Interviewer: Which surface of the target does the binder cover?

Designer: A mostly helical face, with adjoining loops, of the lysozyme inhibitor LprI-like N-terminal domain-containing protein from Shewanella. The structures are modelled, so every effect on binding is a prediction, not a measurement.

Interviewer: The target sequence is: MRKFKMLVLLLFSFTAMAEDDSKQLKKEWNETCRNATSYKHGNYCLLKLEEKAVVLLDKKYQTLLEYLKKPDKDRLVDAQNKWIKYVTADCLFYSPTSKEGDYSYTYNVGCRLTHKLQRLEKLEDYNFGKGCNGCSW

The starting 75-residue minibinder, our first working design, is: DERFPLLDLVYYASKFYYRIQQRSPGDPAAQSRARAFVRALLRLEEAAEESGGSTDPEGVTVSPEAVRAALADVL

Backbone model:
Amino acid sequence: MRKFKMLVLLLFSFTAMAEDDSKQLKKEWNETCRNATSYKHGNYCLLKLEEKAVVLLDKKYQTLLEYLKKPDKDRLVDAQNKWIKYVTADCLFYSPTSKEGDYSYTYNVGCRLTHKLQRLEKLEDYNFGKGCNGCSW
Amino acid sequence: DERFPLLDLVYYASKFYYRIQQRSPGDPAAQSRARAFVRALLRLEEAAEESGGSTDPEGVTVSPEAVRAALADVL
């Protein structure tokens, strides 16, 4: 009984840790960056999380590309390239140059991080070969 | 002799990255290099943390030699 319960708890914990990187990073953002002691500390915290998000997003993106064939591979490449350009434009609007100051750089980083986490979540939702109803892959 | 607060370096790198986005929004290579610059500076903190130091970035300082070494492959 006790040994079986401990095994079940270990299996549950392992499964939870492997579930969603986007969810884990959103939790880390909420737990760490909201407690920043200065605008420079806040900027640093967001840049750290953005780097983690870039690594995970690139990994997930490349995994999907390896699975896909033309023309779906080409469509994902095109979508990703357009998404990158959209994020740059959107975050420049969100952090306008006319108000350049200590917070403008932090707002720009936060905008980029938000978009990267949303994109990572989107890519995680694709169920290639896992019984997705209505998917073409 | 002179040491740089890590948070100041990362903040200036963030400003540099923002200005690259403003002036070269259609140049992904320039933006990628700016991102690599930020990443190199962030790794200085990770190296200090792994050697048993504090995880508090507010107190971290780095030497000009350490910065130069970290940026050698980026610039």

What happens in the opening round, with L7F, D8T and E45T?

Designer: The model finds binding less likely. The threonines give up salt bridges to target Lys40 and Lys48, although Thr8 hydrogen-bonds to Lys40. Phe7 keeps leucine's partners, target His41 and Tyr44, but binder Pro57 loses both. No single substitution can be blamed.

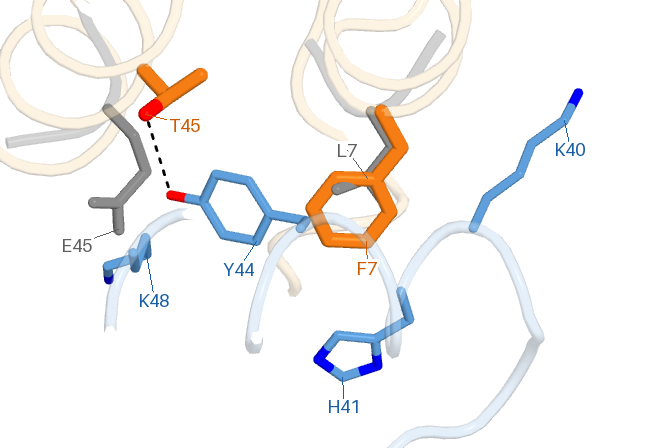
L7F and E45T beside target Lys40, His41, Tyr44 and Lys48, with old side chains gray, new ones orange and target residues blue. In every panel, a dashed line is a polar contact in that particular model; the text follows the consensus of the predictions, so the two can differ.

Interviewer: What about Q21H, in the first helix?

Designer: Less likely to bind, by the model. Glutamine hydrogen-bonds to target Asn108, whereas histidine only grazes target Thr88 and Leu92, apparently offering little in exchange.

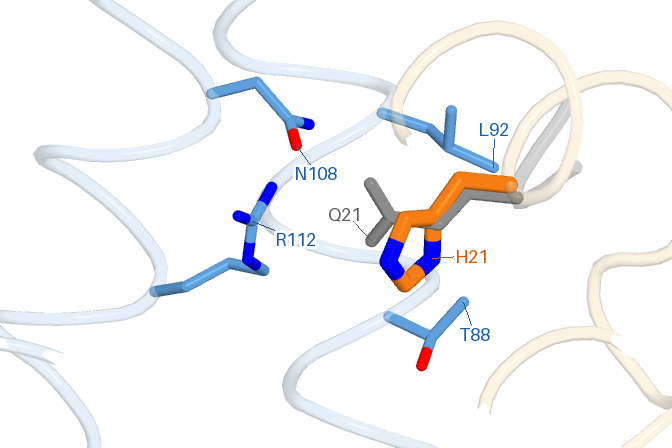
Q21H near target Thr88, Leu92, Asn108 and Arg112.

Interviewer: And K15D with L42V, one in each helix?

Designer: Predicted binding becomes less likely. Asp15 still meets target Tyr105, and Val42 still meets target Tyr44, Leu47 and Lys48. Binder Tyr11 and Gln31 lose contacts with target Asn43 and Thr88, but the cause remains unclear.

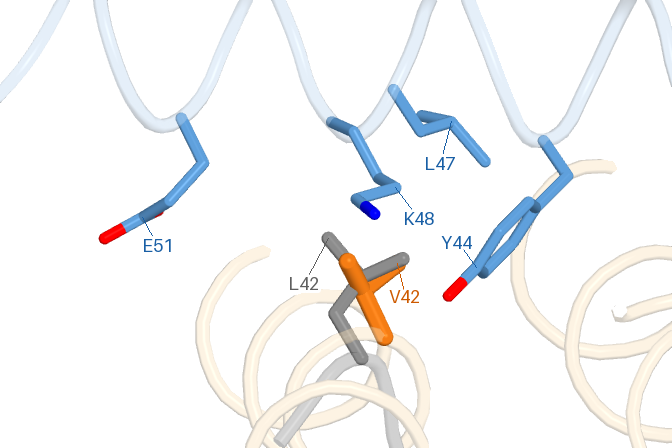
L42V beside target Tyr44, Leu47 and Lys48.

Interviewer: How do Y11L, Y17S and Y18W fare?

Designer: The model rates this trio less likely to bind. Leu11 reaches less of the target, Ser17 lets go of its Arg112, and Trp18 lacks tyrosine's hydrogen bond to its Ser95 backbone. Any of these might contribute.

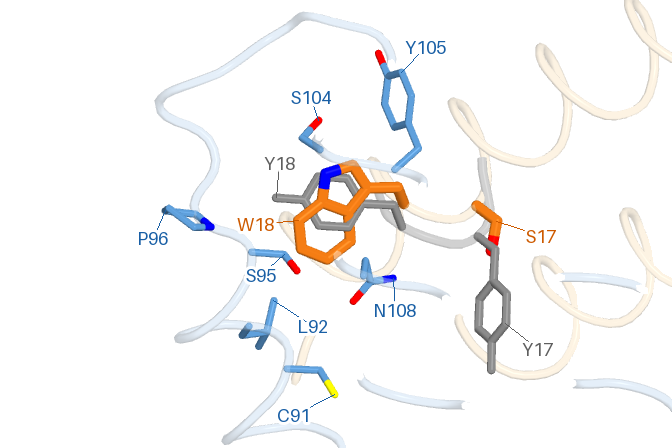
Y18W and Y17S with target Leu92, Ser95, Tyr105 and Asn108.

Interviewer: What does Y11D do alone?

Designer: It makes binding more likely in the model, and enters the working design. Tyrosine spreads across target Tyr39, Lys40, Asn43, Asp102 and Tyr105. Aspartate touches just Lys40 and Tyr105, hydrogen-bonding to the latter, and binder Ser14 now meets Tyr105 too. A small acid plausibly suits the positive lysine nearby.

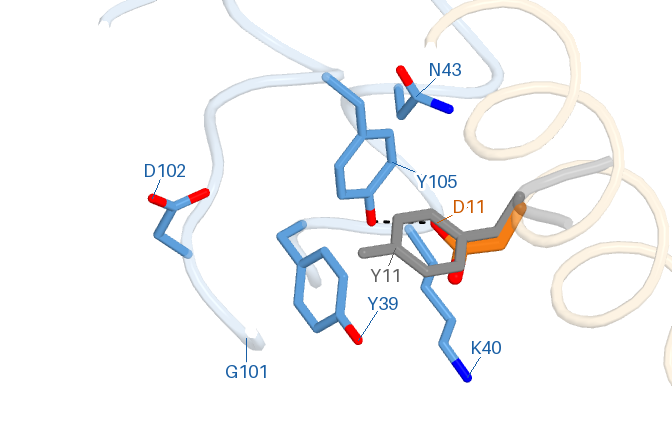
Y11D among target Tyr39, Lys40, Asn43, Asp102 and Tyr105.

Interviewer: Next, Q21L and Q22E?

Designer: Binding is about as likely as before, by the model, so neither is kept. Leu21 trades the hydrogen bond to target Asn108 for contact with Thr88 and Arg112, while Glu22 settles against target Leu92. Binder Asp11 shifts from target Tyr105 to Tyr39. Gains and losses may cancel.

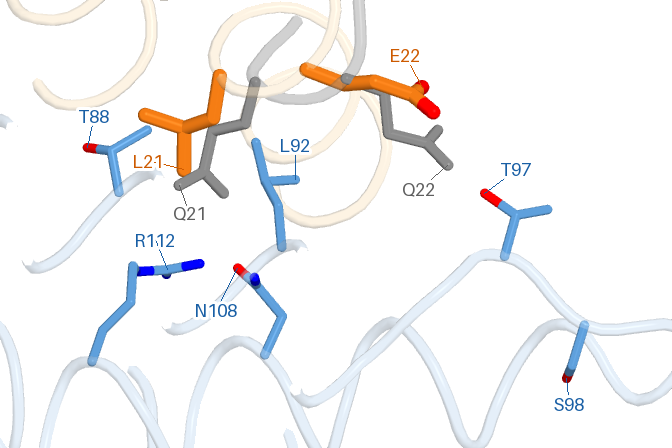
Q21L and Q22E near target Thr88, Leu92, Asn108 and Arg112.

Interviewer: What comes of V10I with V62A?

Designer: A design the model considers more likely to bind, so both carry forward. Ile10 rests against target Tyr44 as valine does, perhaps filling the space better. Binder loop position 62 has no lasting target contact either way, though it could still contribute. The gain comes despite binder Glu45 losing its salt bridge to target Lys48.

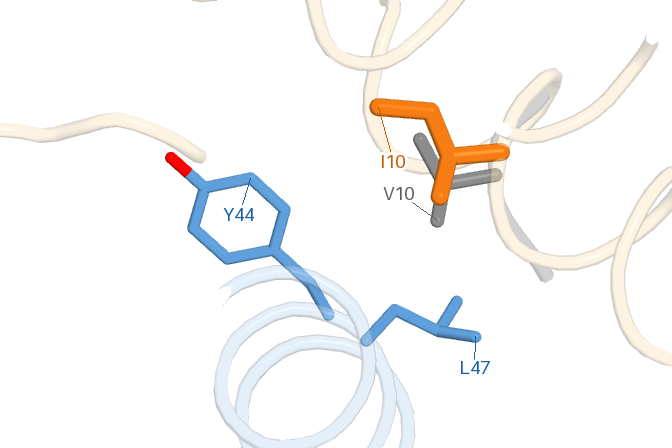
V10I beside target Tyr44 and Leu47.

Interviewer: And a round with I10V, Y18V and E58Q?

Designer: The predicted chance of binding falls. Val18 retains target Tyr105 and Asn108 but loses Ser104 and the Ser95 backbone hydrogen bond. Gln58 bonds to target Thr37 but no longer Ser38, and Val10 offers target Tyr44 a smaller side chain. Lost reach may be part of the problem.

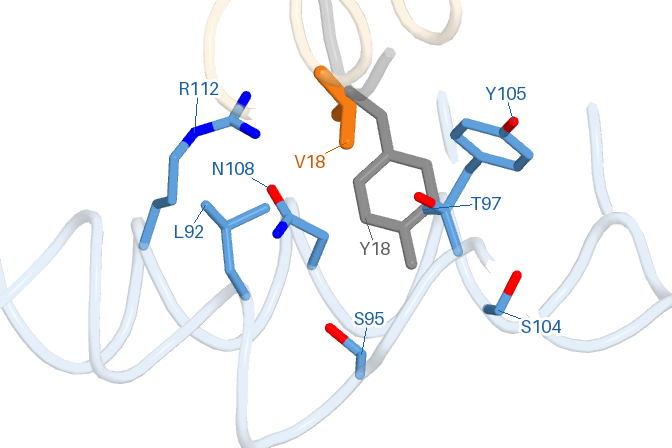
Y18V with target Ser95, Ser104, Tyr105 and Asn108.

Interviewer: How about L7F with D8P?

Designer: Far less likely to bind, according to the model. Phe7 touches target Lys40 and Tyr44, but Pro8 abandons the Lys40 salt bridge, and binder Asp11 loses target Lys40 and Tyr105. Proline lacks a backbone amide hydrogen and may distort the first helix.

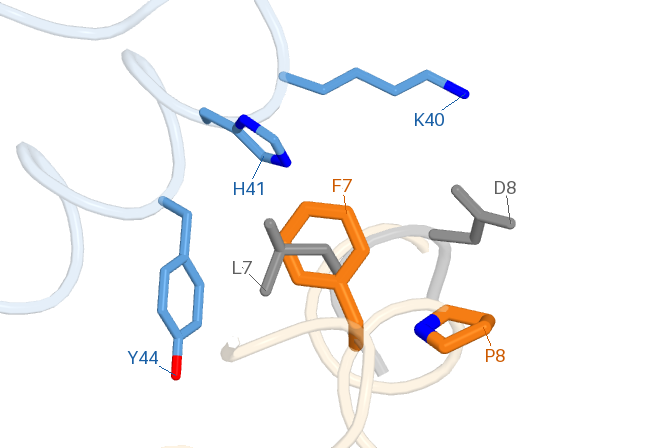
L7F and D8P near target Lys40, His41 and Tyr44.

Interviewer: What does E50W do in the second helix?

Designer: It leaves binding less likely in the model. Neither side chain steadily touches the target. Elsewhere, binder Leu6 meets target Tyr44, and binder Glu45 trades Tyr44 packing for the Lys48 salt bridge. These contacts don't explain the decline.

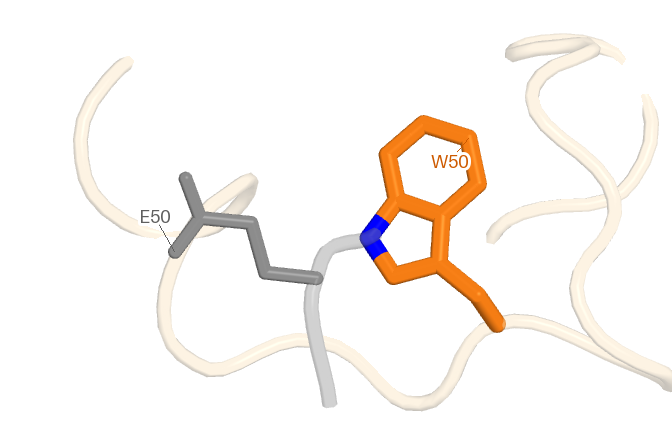
E50W, with the old binder overlaid on the new pose and no target residue close enough to draw.

Interviewer: And K15A, P57K and E58L?

Designer: By the model, that variant is less likely to bind. Ala15 still touches target Tyr105, but both loop positions disengage. Gone are proline's contacts with target His41 and Tyr44 and glutamate's hydrogen bonds to target Thr37 and Ser38, which suggests the loop is a useful anchor.

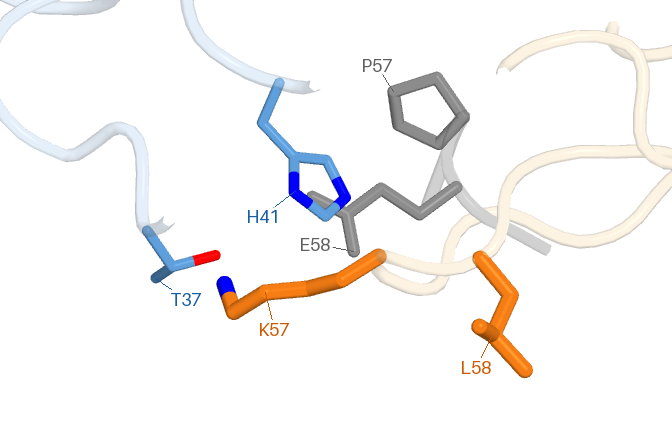
P57K and E58L near target Thr37 and His41, with the old binder overlaid on the new pose.

Interviewer: What follows from D8K with V38I?

Designer: The modelled likelihood of binding is essentially unchanged, and the working design stays. Ile38 keeps valine's contact with target Leu47. Lys8 merely brushes target Lys40, so aspartate's salt bridge looks dispensable, unless isoleucine compensates.

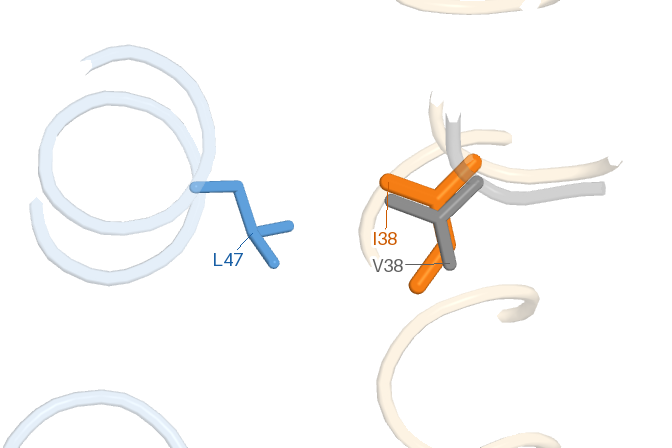
V38I beside target Leu47.

Interviewer: How do Y17Q, Q21L and E45M turn out?

Designer: Together they make predicted binding more likely, and all join the working design. Gln17 hydrogen-bonds to target Arg112, where tyrosine simply leans against it, and Leu21 leaves target Asn108 to lie along that same arginine. Met45 keeps contact with target Tyr44 while binder Glu49 takes over the hydrogen bond. The credit cannot be divided.

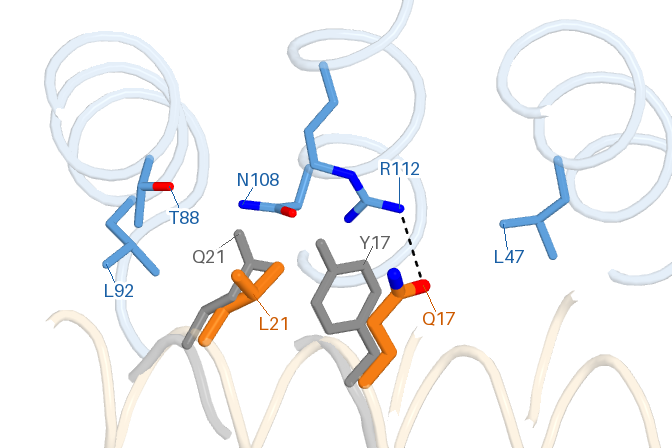
Q21L and Y17Q with target Thr88, Leu92, Asn108 and Arg112.

Interviewer: What about L7S and I10H?

Designer: The model makes binding far less likely. Leu7 nestles among target Lys40, His41 and Tyr44, whereas serine scarcely reaches Lys40. His10 still meets Tyr44 but is more polar than isoleucine, and binder Glu58 loses its bond to target Thr37. This patch probably prefers hydrophobic cover.

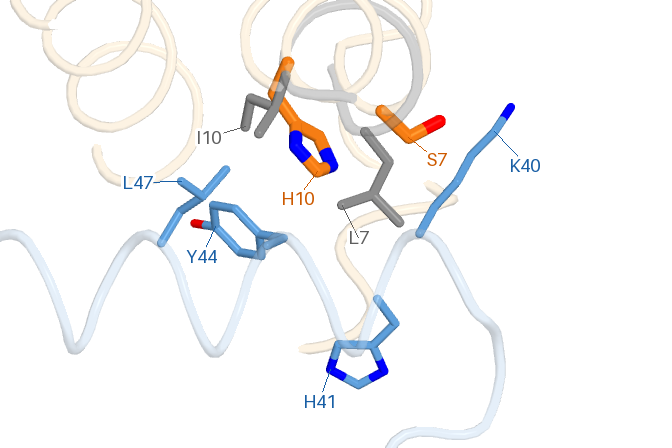
I10H and L7S beside target Lys40, His41, Tyr44 and Leu47.

Interviewer: And the single substitution E49R?

Designer: About equally likely to bind, the model says, and it is not adopted. Arginine preserves the hydrogen bond to target Tyr44 while placing positive charge near target Lys48, apparently at little net cost.

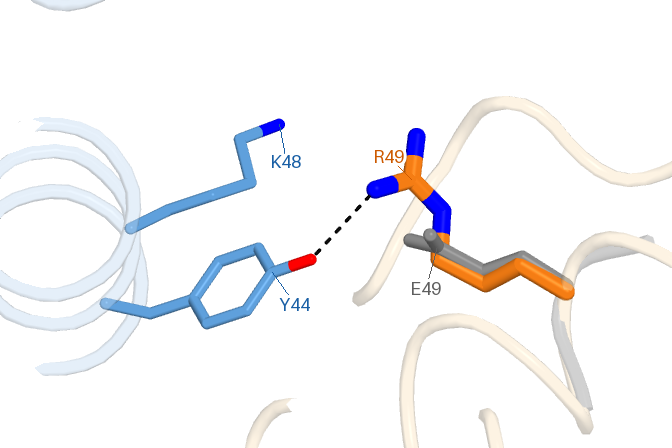
E49R near target Tyr44 and Lys48.

Interviewer: What happens with Y18M, L21V and L42M?

Designer: Binding is predicted to be far less likely. Met18 loses the hydrogen bond to target Ser95, Val21 shifts from target Arg112 to Leu92, and Met42 adds target Lys48 to its partners. Binder Asp11 and Ser14 also lose hydrogen bonds to target Tyr105 and Asn43, suggesting the first helix sits less well.

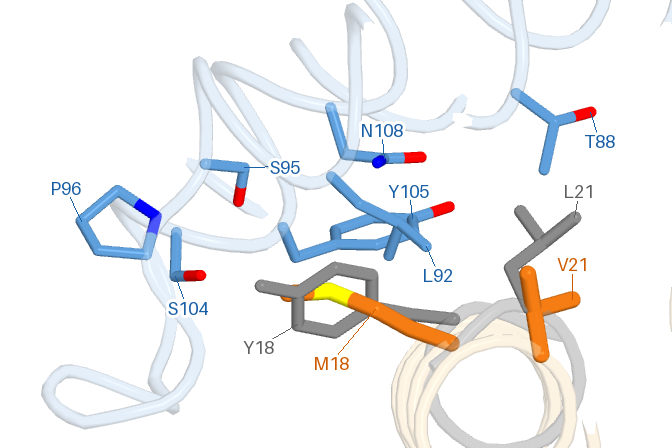
Y18M and L21V with target Leu92, Ser95, Tyr105 and Asn108.

Interviewer: Which design is best overall?

Designer: The one carrying V10I, Y11D, Y17Q, Q21L, E45M and V62A, which the model finds far more likely to bind than the start: DERFPLLDLIDYASKFQYRILQRSPGDPAAQSRARAFVRALLRLMEAAEESGGSTDPEGVTASPEAVRAALADVL

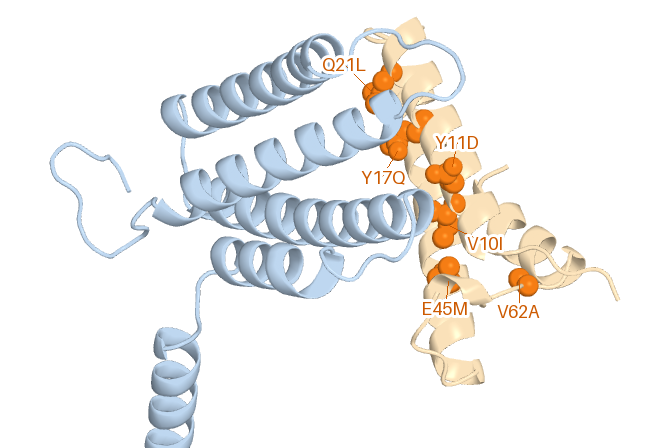
The whole final complex, with the target pale blue, the binder pale orange and side chains that differ from the start as orange spheres.

Interviewer: So what does this target want from a binder?

Designer: The predictions favor hydrophobic cover around target Tyr44 and Leu47, supplied by binder Leu7, Ile10, Val38, Leu42 and Met45, with Pro57 and Glu58 anchoring the binder's loop. They favor aspartate over tyrosine at binder position 11, beside target Lys40 and Tyr105, the only gain traced to a single substitution. Target Arg112 seems to suit a hydrogen-bonding Gln17 paired with a nonpolar Leu21. Binder Tyr18 looks worth keeping for its bond to the target's Ser95 backbone: every replacement fares worse, though always alongside other substitutions.

The predictions tolerate charge reversal at binder position 49, and at 8 when paired with V38I. They disfavor combinations that put proline in the first helix, make binder positions 7 and 10 polar, or detach the loop.